# Changing a minibinder against chloroplast ribosomal protein L5

The target is 50S ribosomal protein L5, chloroplastic, from Pteridomonas, possibly a single domain of it.

Target sequence: MIKKIISQIHIPTIKKICINRCLGNLAQNKVILQKSINEFCLITGQYPRSTYAKKSISGFKLREKTLIGLTTTLRKNRMYSFLIRLIHFALPQLRDFKGFSLKQFDTFGNYHFGIKNQVIFPELNSEDIPYLFGFNISIITSITNLNENISLLKSLDFPFE

Starting binder: MVDELLRVLAENPEEIYRSYLLFVRRRRRKGEKPVRRDTPLRRRMARIFARAGYPGFEEIFFQ

A model of the two together, with the target as the first chain:
Amino acid sequence: MIKKIISQIHIPTIKKICINRCLGNLAQNKVILQKSINEFCLITGQYPRSTYAKKSISGFKLREKTLIGLTTTLRKNRMYSFLIRLIHFALPQLRDFKGFSLKQFDTFGNYHFGIKNQVIFPELNSEDIPYLFGFNISIITSITNLNENISLLKSLDFPFE
Amino acid sequence: MVDELLRVLAENPEEIYRSYLLFVRRRRRKGEKPVRRDTPLRRRMARIFARAGYPGFEEIFFQ
Repeated sequence: MIKKIISQIHIPTIKKICINRCLGNLAQNKVILQKSINEFCLITGQYPRSTYAKKSISGFKLREKTLIGLTTTLRKNRMYSFLIRLIHFALPQLRDFKGFSLKQFDTFGNYHFGIKNQVIFPELNSEDIPYLFGFNISIITSITNLNENISLLKSLDFPFE
Repeated sequence: MVDELLRVLAENPEEIYRSYLLFVRRRRRKGEKPVRRDTPLRRRMARIFARAGYPGFEEIFFQ
């Protein structure tokens, strides 16, 4: 147990990547929902999970959780494959892109950024996309040191400004 | 971590190469120029693809 903990502490790695899409009220449209699910499967190779609103604010006091979005978590081989496709095949398609801000690291050293337009992923056919939805992507790292996490992402060719 | 990323590429290059071909096709349809910035990582990826029988990776990134 202690050997395992020590070996993990001093090596900065990416533990997982969380990919999240909020559909809001559009999640109630089954066609839009199914297409968004298919997009997740094509981009990540994993079937996404549903996310729900936790509180009813309506005066009708419904206890039902309302589907509002999709999420998935990538680890190990799926995570590495996604990183290659994101950094080398998707991000270069962004027009007028100068890189992501270094200010988007949180206090735990994790990096959070957004993609406004899912069509940058070449696995998606732009002609078949009825709605432009983005993704919120969170890169969860093993350590909290900001400078080491910046160097980690730079070594993967992640584009910072 | 770079070594782990390249190990995953070397173990199953076909899926990633298929995404690369879609990326190349899309840039050709848009008439966009190649991404002209090579990096040490991209050079290593190109060698892994070539060894596995998937040529042409360097054409979009190194011109």

All structures here are computed, and each outcome comes from comparing modelled interfaces rather than from measurement.

## Round 1

Binder Ser19, in helix 2, changes to Leu. The serine lies against the target's Arg85 and Phe89 and hydrogen-bonds to its Glu123.

The variant is a poorer predicted binder, so the starting design remains the incumbent. Leucine touches the same residues without the hydrogen bond, while binder Leu22 and Phe23 lose target Pro122. Its bulk may push this part of the helix away.

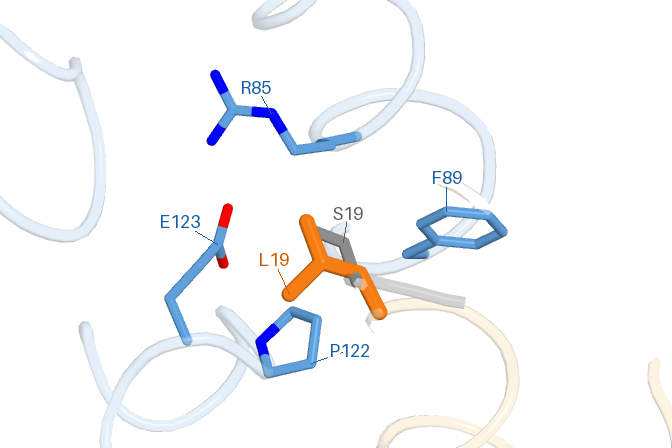
Ser19 to Leu beside Arg85, Phe89, Pro122 and Glu123, with the old side chain gray, the new one orange and target residues blue. Throughout, dashed lines are the polar contacts of just the one model drawn; the discussion ignores those that don't recur across predictions.

## Round 2

In helix 1, binder Val2, which touches target Ser155, changes to Ile.

Predicted binding is about the same, and valine stays. Isoleucine meets only the same serine, so its extra carbon apparently finds nothing useful to cover.

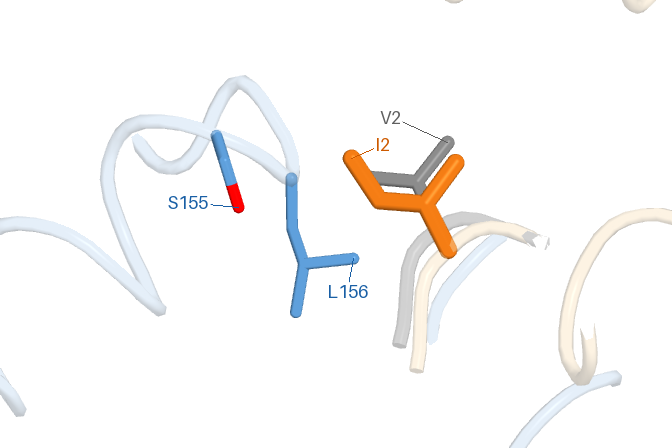
Val2 to Ile near target Ser155 and Leu156.

## Round 3

Binder Phe23 changes to His. From helix 2, the phenyl ring contacts target Phe89, Gln93 and Pro122.

This underperforms in silico and is dropped. Histidine keeps Phe89 and Pro122 and hydrogen-bonds to the Phe89 backbone, but loses Gln93. A smaller, more polar ring probably suits this largely nonpolar patch less well.

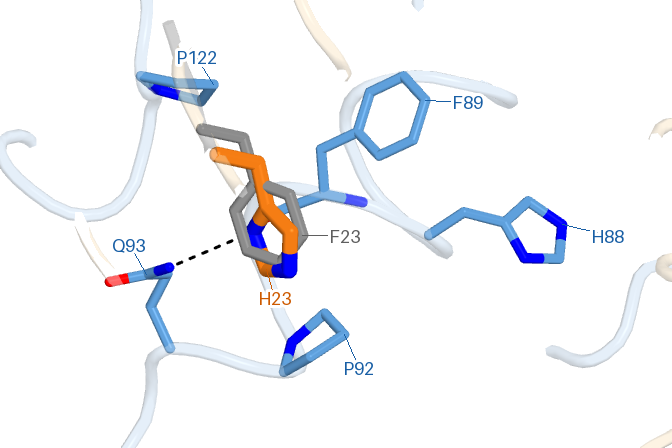
Phe23 to His among target Phe89, Pro92, Gln93 and Pro122.

## Round 4

The binder changes are Leu5 to Met, Ile16 to Val and Ser19 to Ala. On the target, Leu5 touches Ile84; Ile16 touches Ser81, Ile84 and Phe89; and Ser19 contacts Arg85, Phe89 and Glu123.

The combination is a better predicted binder and becomes the incumbent. Met5 extends to target Tyr80 and Leu156, Val16 keeps its partners, and Ala19 gives up Glu123. Binder Leu9 and Met45 now reach target Ile84, and binder Glu15 hydrogen-bonds to target Ser81. Smaller side chains may let the helices settle closer, though no single change can be credited.

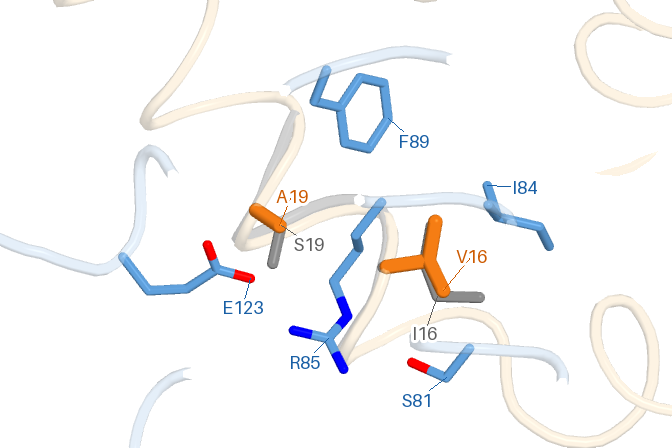
Ser19 to Ala and Ile16 to Val facing target Ser81, Ile84, Arg85, Phe89 and Glu123.

## Round 5

Binder Arg36, a loop residue without a lasting target contact, changes to Ile.

The change is expected to help, and this design takes over as incumbent. Ile36 rests against target Pro92, and binder Arg27 gains a hydrogen bond to that proline's backbone, although binder Val16 and Ala19 lose target Phe89. A branched hydrocarbon plausibly covers the proline ring better than a mobile, charged chain.

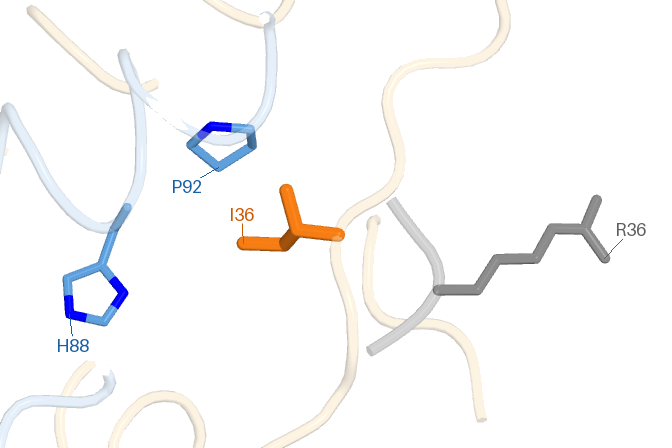
Arg36 to Ile near target His88 and Pro92, with the old binder laid onto the new pose.

## Round 6

Helix 2 of the binder takes Leu22 to Pro, Phe23 to His and Arg26 to Lys. Leu22 touches target Pro122, and Phe23 touches target Phe89 and Gln93. Arg26 hydrogen-bonds to the target's Gln93 and the backbone of Val119, Phe121 and Leu124.

The variant underperforms badly in silico and is discarded. The pose shifts, Pro22 and Lys26 hold no steady contact, and His23 trades Phe89 for Pro122 while hydrogen-bonding to Gln93. Proline probably disturbs the helix, and lysine lacks arginine's broad fan of hydrogen-bond donors, but their effects cannot be separated.

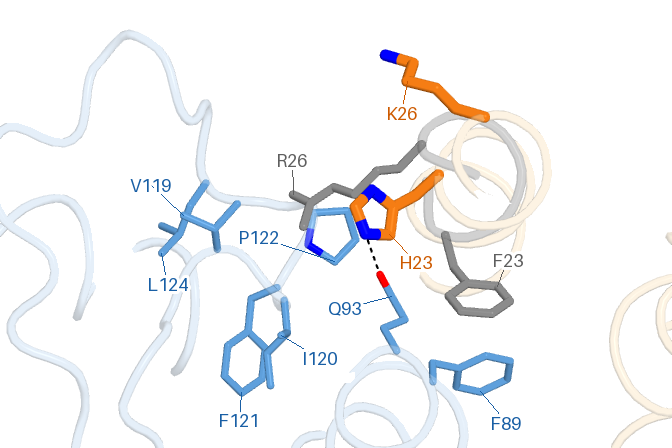
Phe23 to His and Arg26 to Lys by target Phe89, Gln93, Val119, Phe121, Pro122 and Leu124.

## Round 7

Binder Met5 returns to Leu, alongside Arg42 to Thr and Met45 to Ile in helix 3. Met5 touches target Tyr80, Ile84 and Leu156; Arg42 hydrogen-bonds to target His88; Met45 spans target Ile84 and His88.

No clear difference is predicted, so the incumbent stands. Leu5 loses Leu156, Thr42 touches His88 without the hydrogen bond, and Ile45 keeps only Ile84. Binder Val16, Ala19 and Ile36 pick up target Phe89, which may offset these losses and that of the contact between Ile36 and target Pro92.

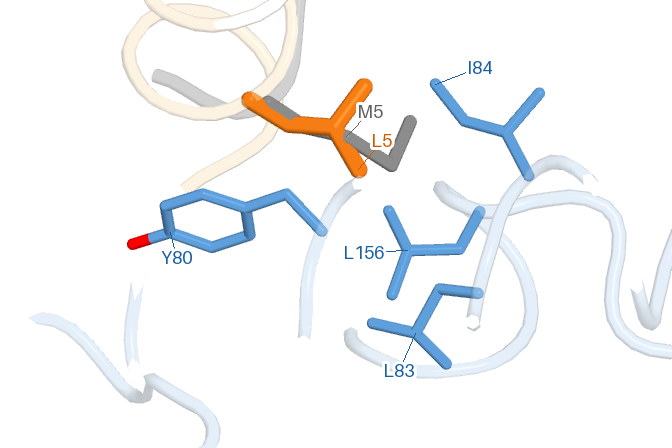
Met5 to Leu beside target Tyr80, Leu83, Ile84 and Leu156.

## Round 8

Binder Arg42, which lies along target His88 and hydrogen-bonds to it, changes to Ser.

Serine is expected to hurt, and arginine stays. The short side chain only grazes target His88 and Asp157, and binder Ile36 leaves target Pro92. Since threonine was tolerated in round 7, albeit with other changes, covering His88 may matter more than hydrogen-bonding to it.

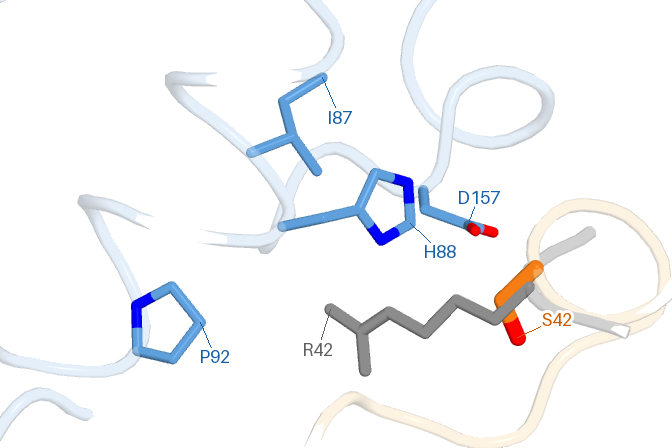
Arg42 to Ser near target Ile87, His88, Pro92 and Asp157.

## Round 9

The binder receives Leu9 to Glu, Thr39 to Gln and Leu41 to Phe. Leu9 touches target Ile84, loop residue Thr39 hydrogen-bonds to target Asp157, and Leu41 sits against target His88, Leu156 and Asp157.

This is a far poorer predicted binder and is set aside. The model cannot place it with confidence, so its contacts are unknown. A charge beside nonpolar Ile84 or a ring crowding position 41 could each be responsible.

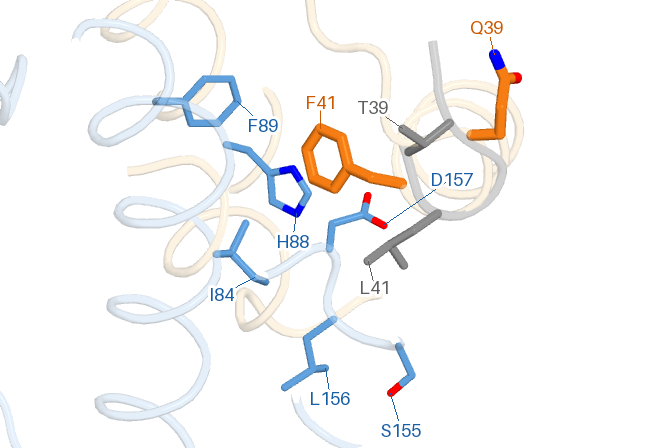
Leu41 to Phe and Thr39 to Gln near target His88, Leu156 and Asp157, with the variant laid onto the earlier design's pose.

## Round 10

Binder Phe57, which reaches target Phe89 from a loop, changes to Met.

The two designs perform alike in silico, and phenylalanine is retained. Methionine also touches Phe89, suggesting that a nonpolar chain can stand in for the ring here.

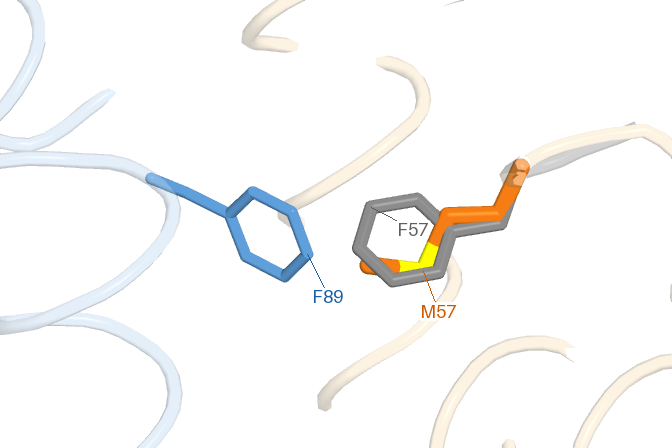
Phe57 to Met next to target Phe89.

## Round 11

The binder changes are Glu15 to Asp, Ala19 to Gly and Ile36 to Gln. Glu15 hydrogen-bonds to target Ser81 and forms a salt bridge with target Arg85. Ala19 also touches Arg85, and Ile36 covers target Pro92.

Together they are expected to hurt, leaving the incumbent in place. Asp15 and Gly19 make only glancing contacts, while Gln36 keeps Pro92 and hydrogen-bonds to the target's His88 backbone. Glycine's low helix propensity or a more polar neighbor for Pro92 may contribute, but neither is isolated.

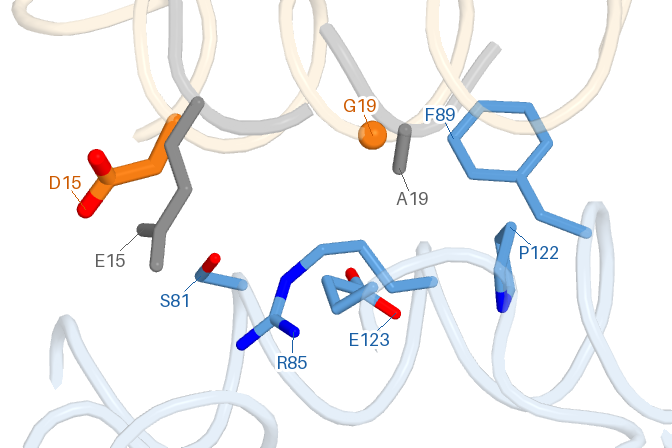
Ala19 to Gly and Glu15 to Asp facing target Ser81, Arg85, Phe89 and Glu123.

## Round 12

In helix 2, binder Arg27 changes to Ala. The arginine hydrogen-bonds to the backbone of target Pro92.

Predicted binding hardly moves, and the change is not adopted. Alanine has no steady partner, so that hydrogen bond seems dispensable. The gain in round 5 therefore more likely comes from Ile36 itself.

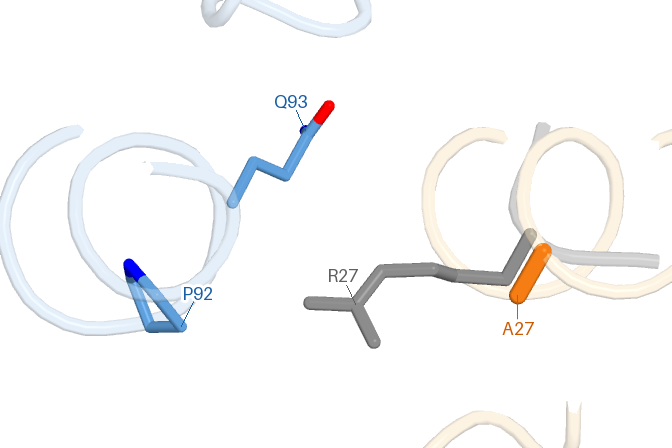
Arg27 to Ala near target Pro92 and Gln93.

## Round 13

Binder Leu9, in contact with target Ile84, changes to Trp.

Tryptophan is expected to hurt greatly, so leucine stays. The new ring still touches Ile84, but binder Met45 loses that residue and binder Arg27 loses its bond to target Pro92. The indole is probably too large for the space the binder's helices share around Ile84.

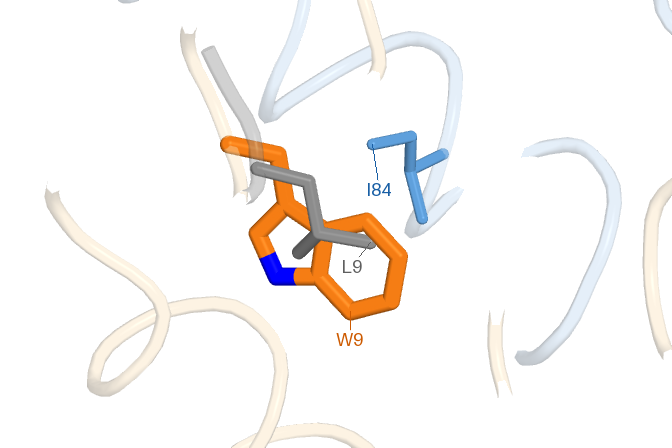
Leu9 to Trp against target Ile84.

## Round 14

Binder Arg51, in helix 3 and without a persistent target partner, changes to Glu.

The variant matches the incumbent in silico and does not replace it. Glutamate finds no partner either, which likely explains why reversing the charge matters so little.

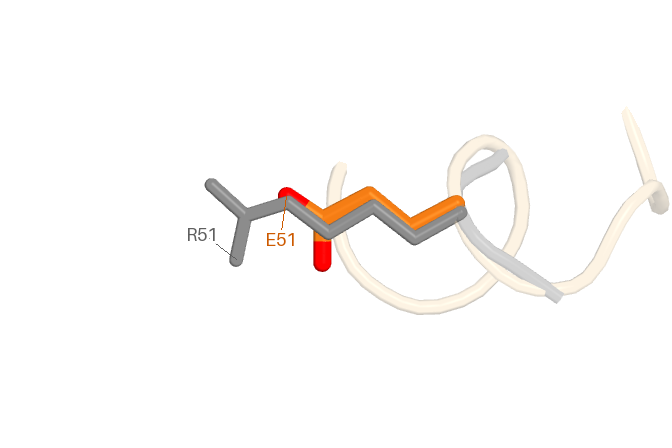
Arg51 to Glu, with no target residue close enough to be drawn.

## Round 15

The binder takes Phe23 to Tyr, Lys30 to Arg and Leu41 to Val. On the target, Phe23 contacts Phe89 and Gln93, Lys30 brushes Gln93, and Leu41 touches His88, Leu156 and Asp157.

The result is a poorer predicted binder and is not kept. Tyr23 holds both partners and adds Pro122, Arg30 remains marginal, and Val41 retains only Asp157. Valine's shorter reach is a plausible cause, though tyrosine's hydroxyl could also be unwelcome.

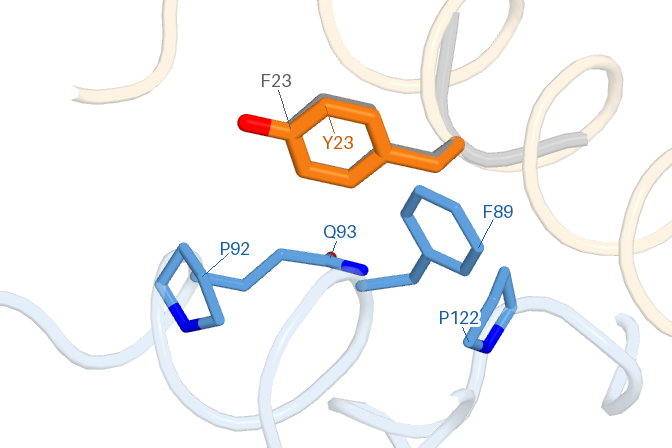
Phe23 to Tyr among target Phe89, Pro92, Gln93 and Pro122.

## Round 16

Binder Thr39, which touches target Asp157 and hydrogen-bonds to it, changes to Asn.

This is expected neither to help nor to hurt, and threonine remains. Asparagine preserves the hydrogen bond, so either small polar donor appears to suit the carboxylate.

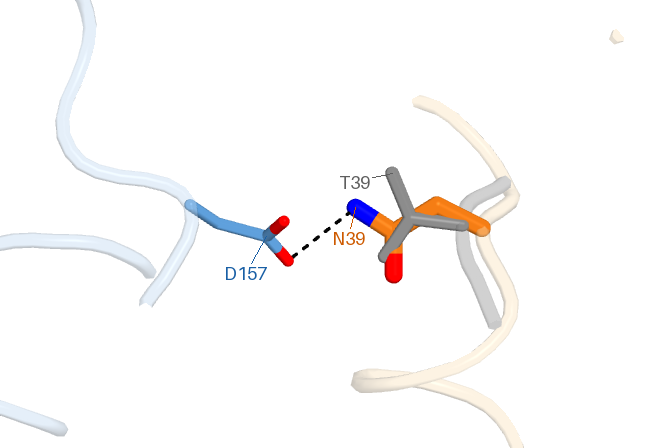
Thr39 to Asn beside target Asp157.

## Round 17

The binder changes are Tyr20 to Val, Arg26 to Leu and Leu41 to Asn. Tyr20 touches target Phe89, Arg26 bonds to target Gln93 and the backbone from Val119 to Leu124, and Leu41 contacts target His88, Leu156 and Asp157.

This design underperforms by a wide margin in silico and is rejected. Val20 loses Phe89, as does binder Phe23, and Leu26 merely touches Gln93. Asn41 hydrogen-bonds to target Asp157 and the Ser155 backbone but leaves His88 and Leu156. Losing both nonpolar coverage and the arginine's bonds probably outweighs these additions.

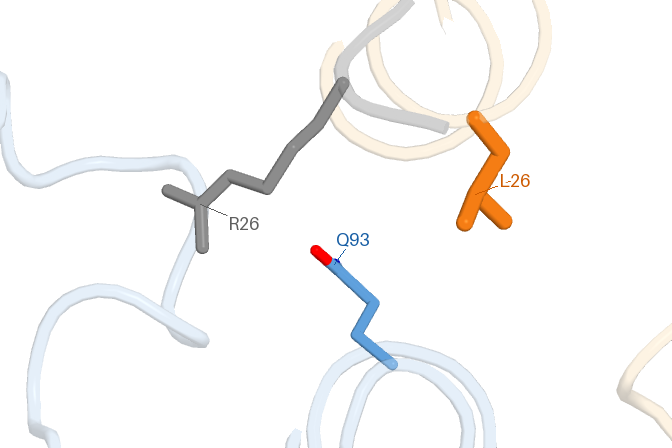
Arg26 to Leu near target Gln93, with the old binder laid onto the new pose.

## Round 18

Binder Glu15, the polar partner of target Ser81 and Arg85, changes to His.

Predicted binding is essentially unchanged, and the incumbent stays. His15 makes no steady contact, while binder Ile36 gains target His88. The salt bridge seems to add little, perhaps because water competes for both charges.

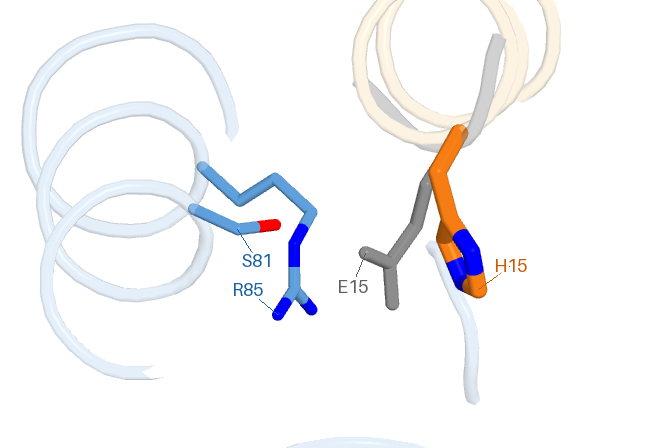
Glu15 to His near target Ser81 and Arg85.

## Round 19

In helix 1, binder Glu4, which lies against target Tyr80, changes to Leu.

The variant is an equivalent predicted binder, so glutamate stays. Leucine touches the same ring, and the carbon stem of glutamate may already cover it adequately.

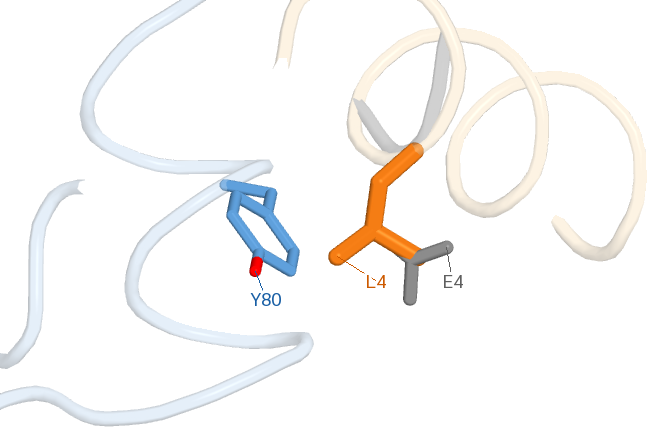
Glu4 to Leu against target Tyr80.

## What the predictions favor

The best design is the incumbent from round 5, carrying Leu5 to Met, Ile16 to Val, Ser19 to Ala and Arg36 to Ile. It far outperforms the starting binder in silico, with a confidently modelled interface.

Final binder: MVDEMLRVLAENPEEVYRAYLLFVRRRRRKGEKPVIRDTPLRRRMARIFARAGYPGFEEIFFQ

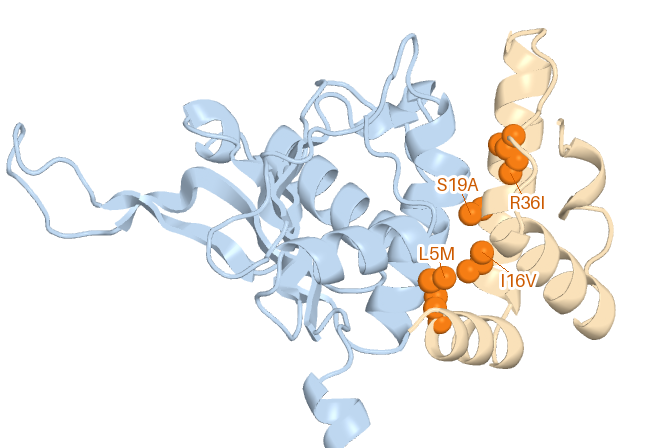
The final complex, with the target pale blue, the binder pale orange and side chains that differ from the start as orange spheres.

The predictions favor well-fitted nonpolar coverage of the target's Tyr80, Ile84, His88, Phe89, Pro92 and Leu156. Around Ile84, that means medium-sized aliphatic residues at binder positions 5, 9, 16 and 45, with a small alanine nearby at 19. Binder Phe23 suits target Phe89, Ile36 suits target Pro92, and position 42 appears to need enough side chain to cover target His88.

Binder Arg26, which bonds to the target's backbone at Val119, Phe121 and Leu124, also looks worth keeping, as do Leu41 and Tyr20. These were replaced only alongside other changes, so their individual importance is uncertain. Threonine or asparagine at binder position 39 serves target Asp157, and binder positions 2, 4, 15, 27, 51 and 57 each tolerate the substitution tried alone there.

In the binder, the predictions argue against tryptophan at 9, leucine at 19, histidine at 23 and serine at 42. More tentatively, they discourage a charge at 9, proline or glycine within helix 2, and trading nonpolar coverage for extra hydrogen bonds.